The starting design was an antibody Fv against a bacterial glucosyl-3-phosphoglycerate phosphatase, modelled over a largely loop-lined patch. All structures and effects here came from prediction, and no binding was measured.

Target: MNHLLTLDQLANRYFIMRHGQSLANLQQVIVSHPQNGVDAYGLSEQGVTQVRESVQSSSRLDSKLLIVSSDFKRARESAQIAGELLGSSNPLQFDERLRERNFGEWELTPDSAYPLIWAGDEINPDNDEKGVESPNQVMARVTALVCEYEEKISGVTMLLISHGDALQILQTAFSKQCASEHRRQQHLETAEIRALSLSKNIC

Starting Fv, numbered sequentially along each chain: VH: QVQLQQPGAELVMPGASVKLSCKASGYTFTKQKMHWVKQRPGEGLEWIGEINTRTGYVNDNQKFKGKATLTVDKSSSTAYMQLSSLTSEDSAVYYCARKSDEVKFGNALGYWGQGTSVTVSS VL: DIQMTQSPSSLSASLGGKVTITCKASQDIDQDLAWYQHKPGKGPRLLIHYANRLEPGIPSRFSGSGSGRDYSFSISNLEPVDIATYYCLQEYELFTFGAGTKLELK

The two are predicted to dock like this:
Amino acid sequence: MNHLLTLDQLANRYFIMRHGQSLANLQQVIVSHPQNGVDAYGLSEQGVTQVRESVQSSSRLDSKLLIVSSDFKRARESAQIAGELLGSSNPLQFDERLRERNFGEWELTPDSAYPLIWAGDEINPDNDEKGVESPNQVMARVTALVCEYEEKISGVTMLLISHGDALQILQTAFSKQCASEHRRQQHLETAEIRALSLSKNIC
Amino acid sequence: QVQLQQPGAELVMPGASVKLSCKASGYTFTKQKMHWVKQRPGEGLEWIGEINTRTGYVNDNQKFKGKATLTVDKSSSTAYMQLSSLTSEDSAVYYCARKSDEVKFGNALGYWGQGTSVTVSS
Amino acid sequence: DIQMTQSPSSLSASLGGKVTITCKASQDIDQDLAWYQHKPGKGPRLLIHYANRLEPGIPSRFSGSGSGRDYSFSISNLEPVDIATYYCLQEYELFTFGAGTKLELK
Repeated sequence: MNHLLTLDQLANRYFIMRHGQSLANLQQVIVSHPQNGVDAYGLSEQGVTQVRESVQSSSRLDSKLLIVSSDFKRARESAQIAGELLGSSNPLQFDERLRERNFGEWELTPDSAYPLIWAGDEINPDNDEKGVESPNQVMARVTALVCEYEEKISGVTMLLISHGDALQILQTAFSKQCASEHRRQQHLETAEIRALSLSKNIC
Repeated sequence: QVQLQQPGAELVMPGASVKLSCKASGYTFTKQKMHWVKQRPGEGLEWIGEINTRTGYVNDNQKFKGKATLTVDKSSSTAYMQLSSLTSEDSAVYYCARKSDEVKFGNALGYWGQGTSVTVSS
Repeated sequence: DIQMTQSPSSLSASLGGKVTITCKASQDIDQDLAWYQHKPGKGPRLLIHYANRLEPGIPSRFSGSGSGRDYSFSISNLEPVDIATYYCLQEYELFTFGAGTKLELK
């Protein structure tokens, strides 16, 4: 369910950032359960550097932004760095709806499994094999977050800090395309900041 | 009230360097980036660059790399731009500028210094 | 680098008339465009930001419009005080001024 389909325009301006390189990326393992990701697998040294460089070189963000982040350690650490460097006047906010896609039985297995999961997603956006959270389930929670902010505030620049699959799916939702299309969005690199625009086309 | 204070004029020799100042008041200096803009007589405006006053990080126009060096002194709330190896092409008015408080989306420059007129004499 | 093509380079118009100035960006800039008035001996004055949002204290005879790559700025009911050079500024990625439009009254 794409909650953004009810919107003709946005009251706020949205940027996304994928967390910097994490210890999970270095170890090439899937970390998607809160039991593993909230308190472990933070940023690598390179990940800290990536986030610092990305945030400092950004010309479009300033101290008046609102940062909303996944509570996973790697995202939380990325948010802390961004808030410090931008001199954010708003407290950091954390929201579980920005957590990484849950990969079920694939948890703590090699990340070489991702292409197999993604191939299934292209065929079926409700793909939940082995307890994986489907692309449609992820789309529902990430778009619900955006709709909540669209209802309660306006005129705010927001930075949403989250994870690879969650942000690929959120971009798909802004383009108003089916959740099965999330791998057709331009790949979002670790620590990359990207602006989102709401498409006027309906999937 | 936001104010950006610049000296009115500088007369300098070709090949020398000059360090232009922009003293800020009326706001928290480290919460806003500082920008520099050049205008030669009879020509348009050119953006030189911006400096993050908290971190010292500079994003600049590639045209001015090696010519303009941006720095800040947090303790005096002052931004600086040093122009090196001066030529007649550097004779211009140089402005410091800051984002408007009225701008919600984007970073449009709404607060400007009065400008420093630099004359490079032969 | 984003390039801004501003047209025309100069205008001559009558009091009470209307003029339109355009800026075209080399890529989509998502309305991150401002318009400035610049008079000799003074700092630039911000008139419009985000393509069409008039700054406080700026007369309503100034207006802006556009999206994507194509932007327009208009002054209606021209007054002698409007003699100036006008610039667009993109702020989508770094900052780039248009070349400017010098406005003169006939």

CDR-H2 lay against the target's helical Gln56, Ser57 and Glu84. In CDR-H3, Lys99 and Asp101 paired with target Asp62 and Lys64, while Phe105 rested on target Asn12, Arg13 and Gly155. Light-chain Asp30 and Asp32 formed salt bridges to target Arg13, with Asp32 also reaching target Arg60.

## Mutant 1

Heavy-chain Asn59Tyr left predicted affinity essentially unchanged and was not kept. The CDR-H2 asparagine had packed against target Ser57 and hydrogen-bonded to its backbone. The tyrosine instead met target Arg194 and the Ala195 backbone, in a different pose.

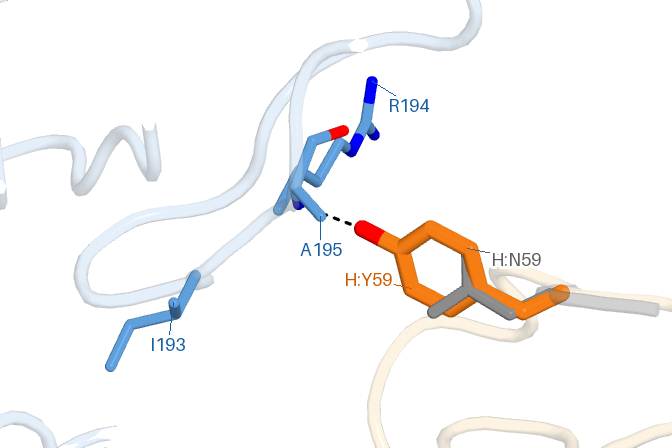
Heavy-chain Asn59Tyr by target Ile193, Arg194 and Ala195, with the old binder overlaid on the new pose (old side chain gray, new orange, target blue). Only one of the repeated predictions is pictured each time, with dashes for its possible hydrogen bonds; the text follows the consensus of the predictions, so the two can differ.

## Mutant 2

Heavy-chain Tyr57Trp was a far better predicted binder and became the current lead. In CDR-H2, tyrosine had covered target Gln56 and Ser57, whereas tryptophan lay on Gln56 alone. New hydrogen bonds linked the heavy-chain Lys104 backbone to target Thr157, and heavy-chain Asn107 to the target Arg60 backbone. The larger ring may have helped indirectly, by reseating CDR-H3.

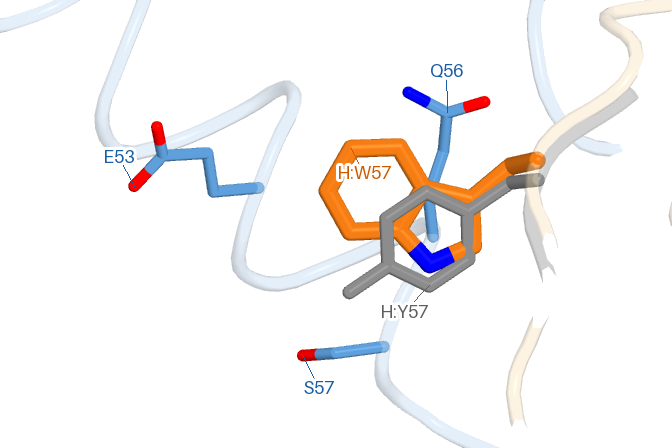
Heavy-chain Tyr57Trp beside target Glu53, Gln56 and Ser57.

## Mutant 3

Heavy-chain Asn107Met ranked worse than the current lead. This CDR-H3 asparagine had hydrogen-bonded to the backbone of target Ser59 and Arg60. Methionine merely packed on Ser59, and the pose changed. In this background, those bonds probably helped position the loop.

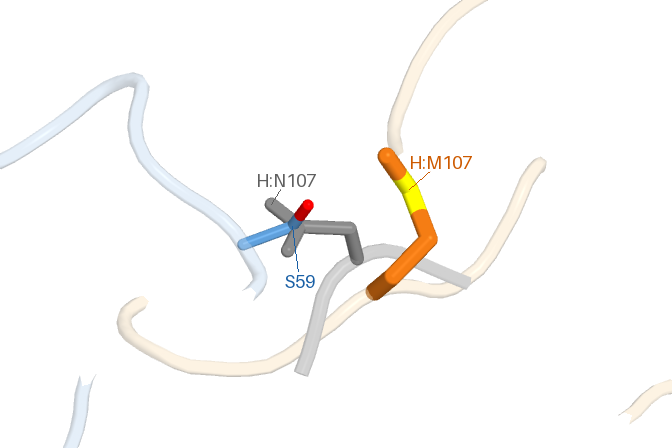
Heavy-chain Asn107Met near target Ser59, with the old binder overlaid on the new pose.

## Mutant 4

With heavy-chain Lys104Pro and light-chain Asp30Glu/Glu93Asn, predicted affinity fell steeply. Proline, which lacks a backbone NH, lost position 104's hydrogen bond to target Thr157. The longer Glu30 in CDR-L1 kept the salt bridge to target Arg60 and reached target Ser197, but gave up target Arg13. Position 93 only brushed target Ser59 either way. Either loss could have mattered, but neither was tested alone.

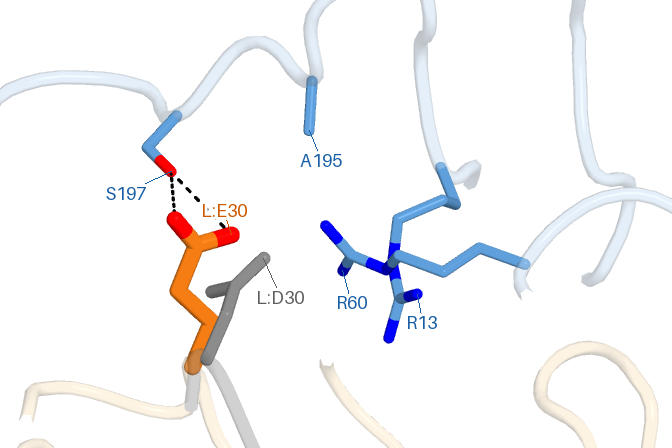
Light-chain Asp30Glu with target Arg13, Arg60, Ala195 and Ser197.

## Mutant 5

Heavy-chain Arg54Leu with light-chain Glu91Asp/Phe95His ranked better, and all three were carried forward. The CDR-H2 arginine had bonded to the target Glu84 backbone and packed on target Gly87, while leucine only grazed that stretch. Both CDR-L3 positions went from marginal contact to nothing steady.

Elsewhere, light-chain Asp30 and Tyr92 gained hydrogen bonds to target Arg13 and Arg60 respectively, while heavy-chain Asn59 and Lys104 lost theirs. These trades did not clearly explain the gain or single out a mutation.

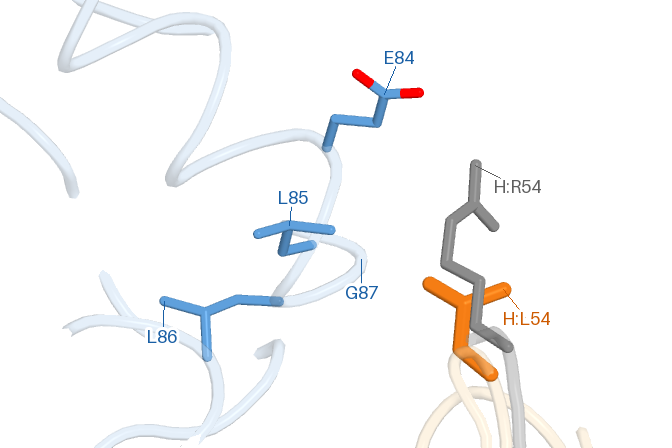
Heavy-chain Arg54Leu along target Glu84, Leu85, Leu86 and Gly87.

## Mutant 6

Heavy-chain Asn59Glu/Lys104Ser plus light-chain Asp32Tyr gave a much poorer predicted binder, with no reliable pose. Asn59 had been marginal, and Lys104 had rested on target Gly155. Asp32 had paired with target Arg13 and Arg60, so removing its charge was a plausible, unisolated cause.

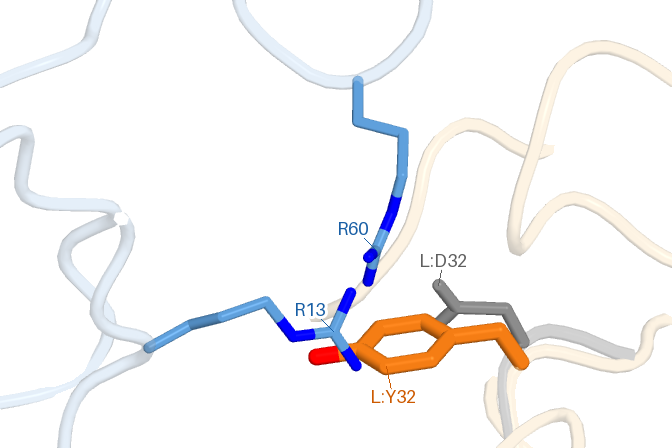
Light-chain Asp32Tyr near target Arg13 and Arg60, overlaid on the earlier pose.

## Mutant 7

Heavy-chain Gly106Val lowered predicted affinity sharply. The glycine had only skimmed target Arg13, and valine made no lasting contact. Lost contacts explained little, but a branched side chain may have distorted CDR-H3.

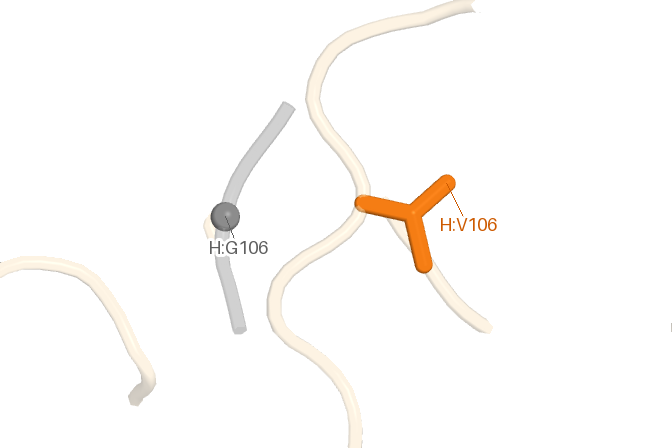
Heavy-chain Gly106Val, with the old binder overlaid on the new pose and no target residue close enough to draw.

## Mutant 8

Heavy-chain Phe105Asn ranked far worse. The phenyl ring had lain across target Asn12, Arg13, Gly155 and Val156, and with asparagine the Fv could not be placed confidently. A small polar amide presumably could not replace that broad nonpolar face.

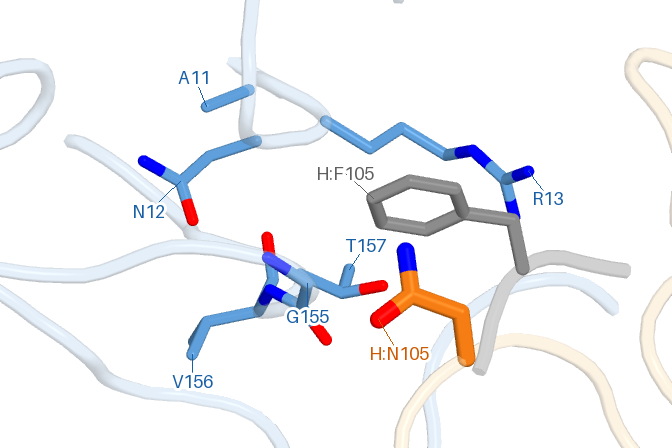
Heavy-chain Phe105Asn with target Ala11 to Arg13 and Gly155 to Thr157.

## Mutant 9

Heavy-chain Gly106Ala was a far poorer predicted binder. Alanine lost glycine's faint touch on target Arg13, although heavy-chain Asp101 gained a backbone hydrogen bond to target Lys64 and light-chain Leu94 settled on target Ser59. Such a cost for one methyl group suggested that the loop needed glycine's backbone freedom or small size.

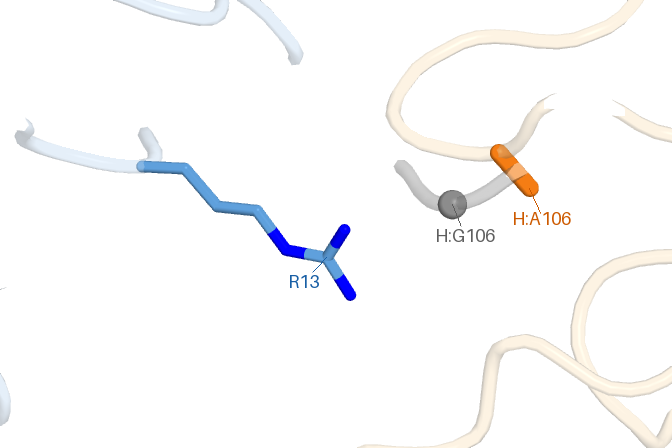
Heavy-chain Gly106Ala near target Arg13.

## Mutant 10

For heavy-chain Gly106Tyr with light-chain Asp32Tyr/Glu93Trp, predicted affinity dropped heavily. No dependable pose emerged. Bulky rings replaced the CDR-H3 glycine, the aspartate bridging target Arg13 and Arg60, and a glutamate at the fringe of target Ser59 and Arg60. Losing the glycine might have been enough, but the effects could not be separated.

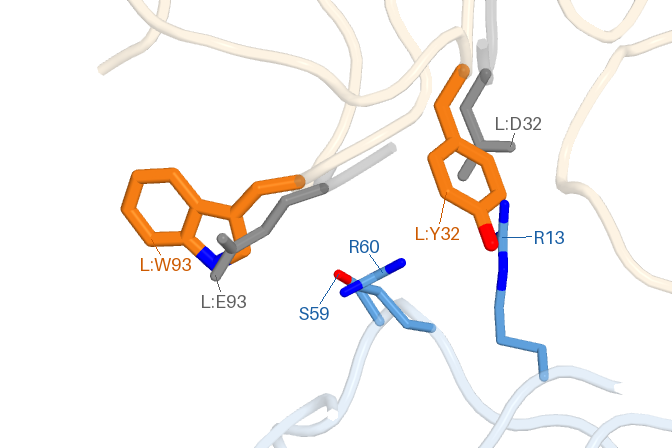
Light-chain Asp32Tyr/Glu93Trp near target Arg13, Ser59 and Arg60, overlaid on the earlier pose.

## Mutant 11

Heavy-chain Leu54Tyr ranked worse. Tyrosine packed on target Glu84 and Leu85, which leucine had only grazed, so the contacts did not account for the decline. As with the original arginine, closer contact here came with no evident benefit.

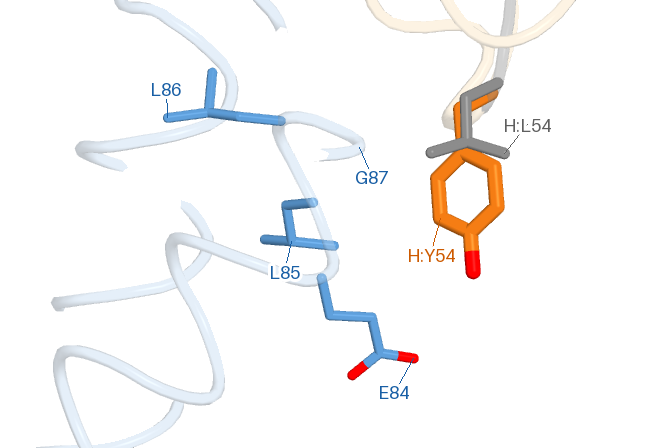
Heavy-chain Leu54Tyr beside target Glu84 to Gly87.

## Mutant 12

Heavy-chain Asn52Val/Lys99Arg/Phe105Tyr made a much poorer predicted binder. Valine traded a CDR-H2 hydrogen bond to the target Leu85 backbone for packing on target Gln56. Arginine kept the salt bridge to target Asp62, while tyrosine lost contact with target Asn12. Heavy-chain Lys31 also lost its hydrogen bonds to target Ser63 and Gly87. New packing by CDR-H2 apparently did not compensate.

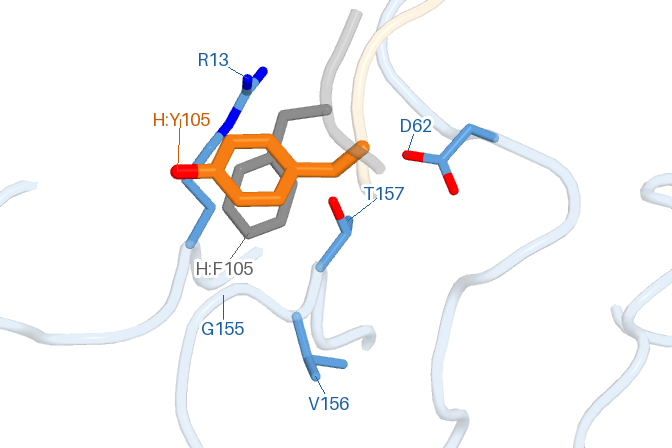
Heavy-chain Phe105Tyr with target Arg13, Asp62 and Gly155 to Thr157, with the old binder overlaid on the new pose.

## Mutant 13

Heavy-chain Asn107Met raised predicted affinity and joined the current lead. By now the asparagine only brushed target Ser59 and Arg60, whereas methionine lay along target Arg60, Leu61 and Asp62. Unlike in mutant 3, there were no hydrogen bonds to sacrifice, which probably let the flexible, nonpolar side chain pay off.

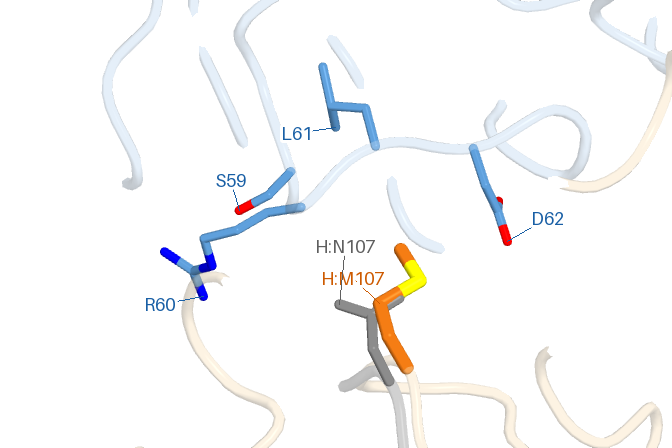
Heavy-chain Asn107Met against target Ser59, Arg60, Leu61 and Asp62.

## Mutant 14

Heavy-chain Trp57Tyr ranked about level, and tryptophan was retained. Tyrosine kept the packing on target Gln56 and Ser57, but lost target Glu53 and a hydrogen bond to the Gln56 backbone. Tryptophan's earlier advantage therefore seemed to depend on the surrounding sequence.

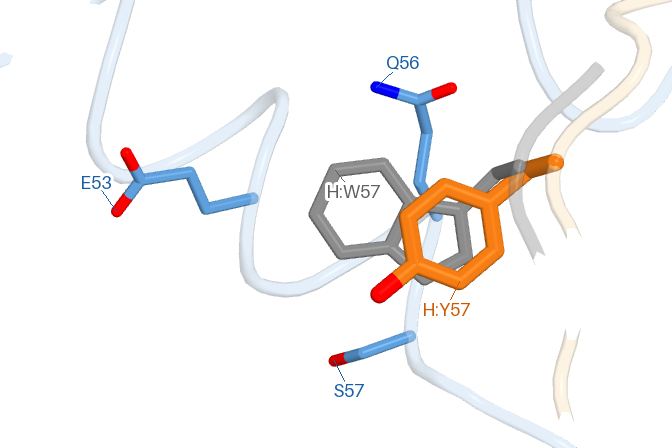
Heavy-chain Trp57Tyr beside target Glu53, Gln56 and Ser57.

## Mutant 15

Predicted affinity fell with heavy-chain Phe105Tyr alone. Tyrosine hydrogen-bonded to the target Ala11 backbone and stayed on target Arg13 and Gly155, but left target Asn12 and Val156. The hydroxyl may have pulled the ring out of its best fit.

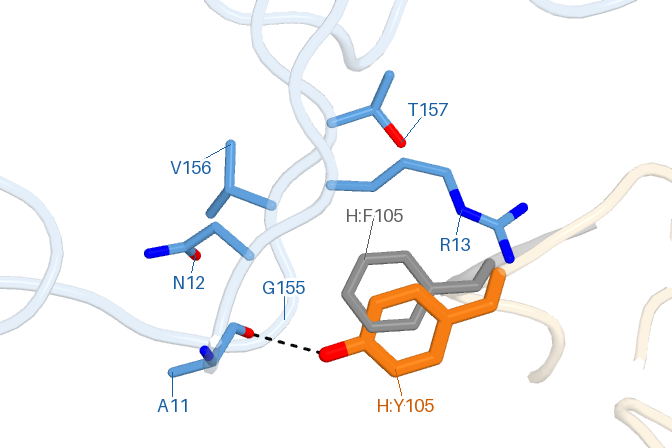
Heavy-chain Phe105Tyr with target Ala11 to Arg13 and Gly155 to Thr157.

## Mutant 16

Heavy-chain Lys31Ser/Thr55Met/Asn59Thr ranked far worse, and its placement was uncertain. Lys31 in CDR-H1 had packed and hydrogen-bonded at target Ser63 and Gly87. Thr55 had bonded to target Gln56 and touched target Leu85, and Asn59 had rested on target Ser57. Shortening the lysine and removing the Thr55 hydroxyl were both possible causes.

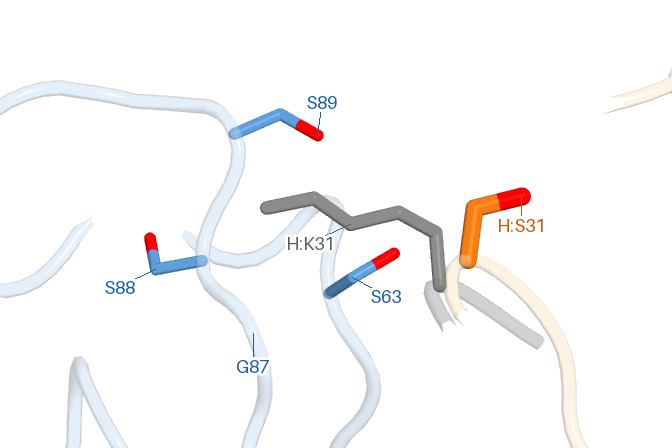
Heavy-chain Lys31Ser near target Ser63, Gly87, Ser88 and Ser89, overlaid on the earlier pose.

## The final design

The best design was mutant 13, carrying heavy-chain Arg54Leu/Tyr57Trp/Asn107Met and light-chain Glu91Asp/Phe95His. It was a far better predicted binder than the start, with a confidently modelled interface.

Final Fv: VH: QVQLQQPGAELVMPGASVKLSCKASGYTFTKQKMHWVKQRPGEGLEWIGEINTLTGWVNDNQKFKGKATLTVDKSSSTAYMQLSSLTSEDSAVYYCARKSDEVKFGMALGYWGQGTSVTVSS VL: DIQMTQSPSSLSASLGGKVTITCKASQDIDQDLAWYQHKPGKGPRLLIHYANRLEPGIPSRFSGSGSGRDYSFSISNLEPVDIATYYCLQDYELHTFGAGTKLELK

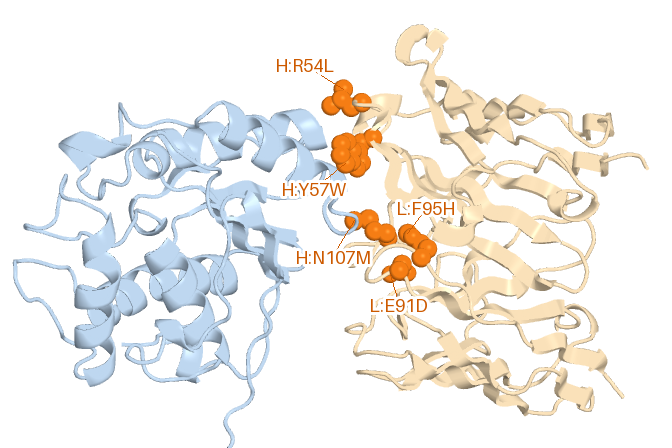
The final complex, with the target pale blue, the binder pale orange and the changed side chains as orange spheres.

## What the target wants

The predictions favored phenylalanine at heavy-chain 105, lying across target Asn12, Arg13, Gly155 and Val156, with glycine at 106. They also favored an aromatic at heavy-chain 57 over target Gln56 and Ser57. Methionine suited heavy-chain 107 once asparagine there had stopped hydrogen-bonding.

Charge pairing persisted in every lead, with light-chain Asp30 and Asp32 facing the target's arginines, and heavy-chain Lys99 and Asp101 facing target Asp62 and Lys64. Heavy-chain Lys31, Asn52 and Thr55 and light-chain Tyr92 added hydrogen bonds. None of these was mutated alone, so their individual importance remained uncertain.

The predictions argued against adding a side chain at heavy-chain 106, polar groups at 105 or tyrosine at 54 and, more tentatively, against losing the light-chain Asp32 charge.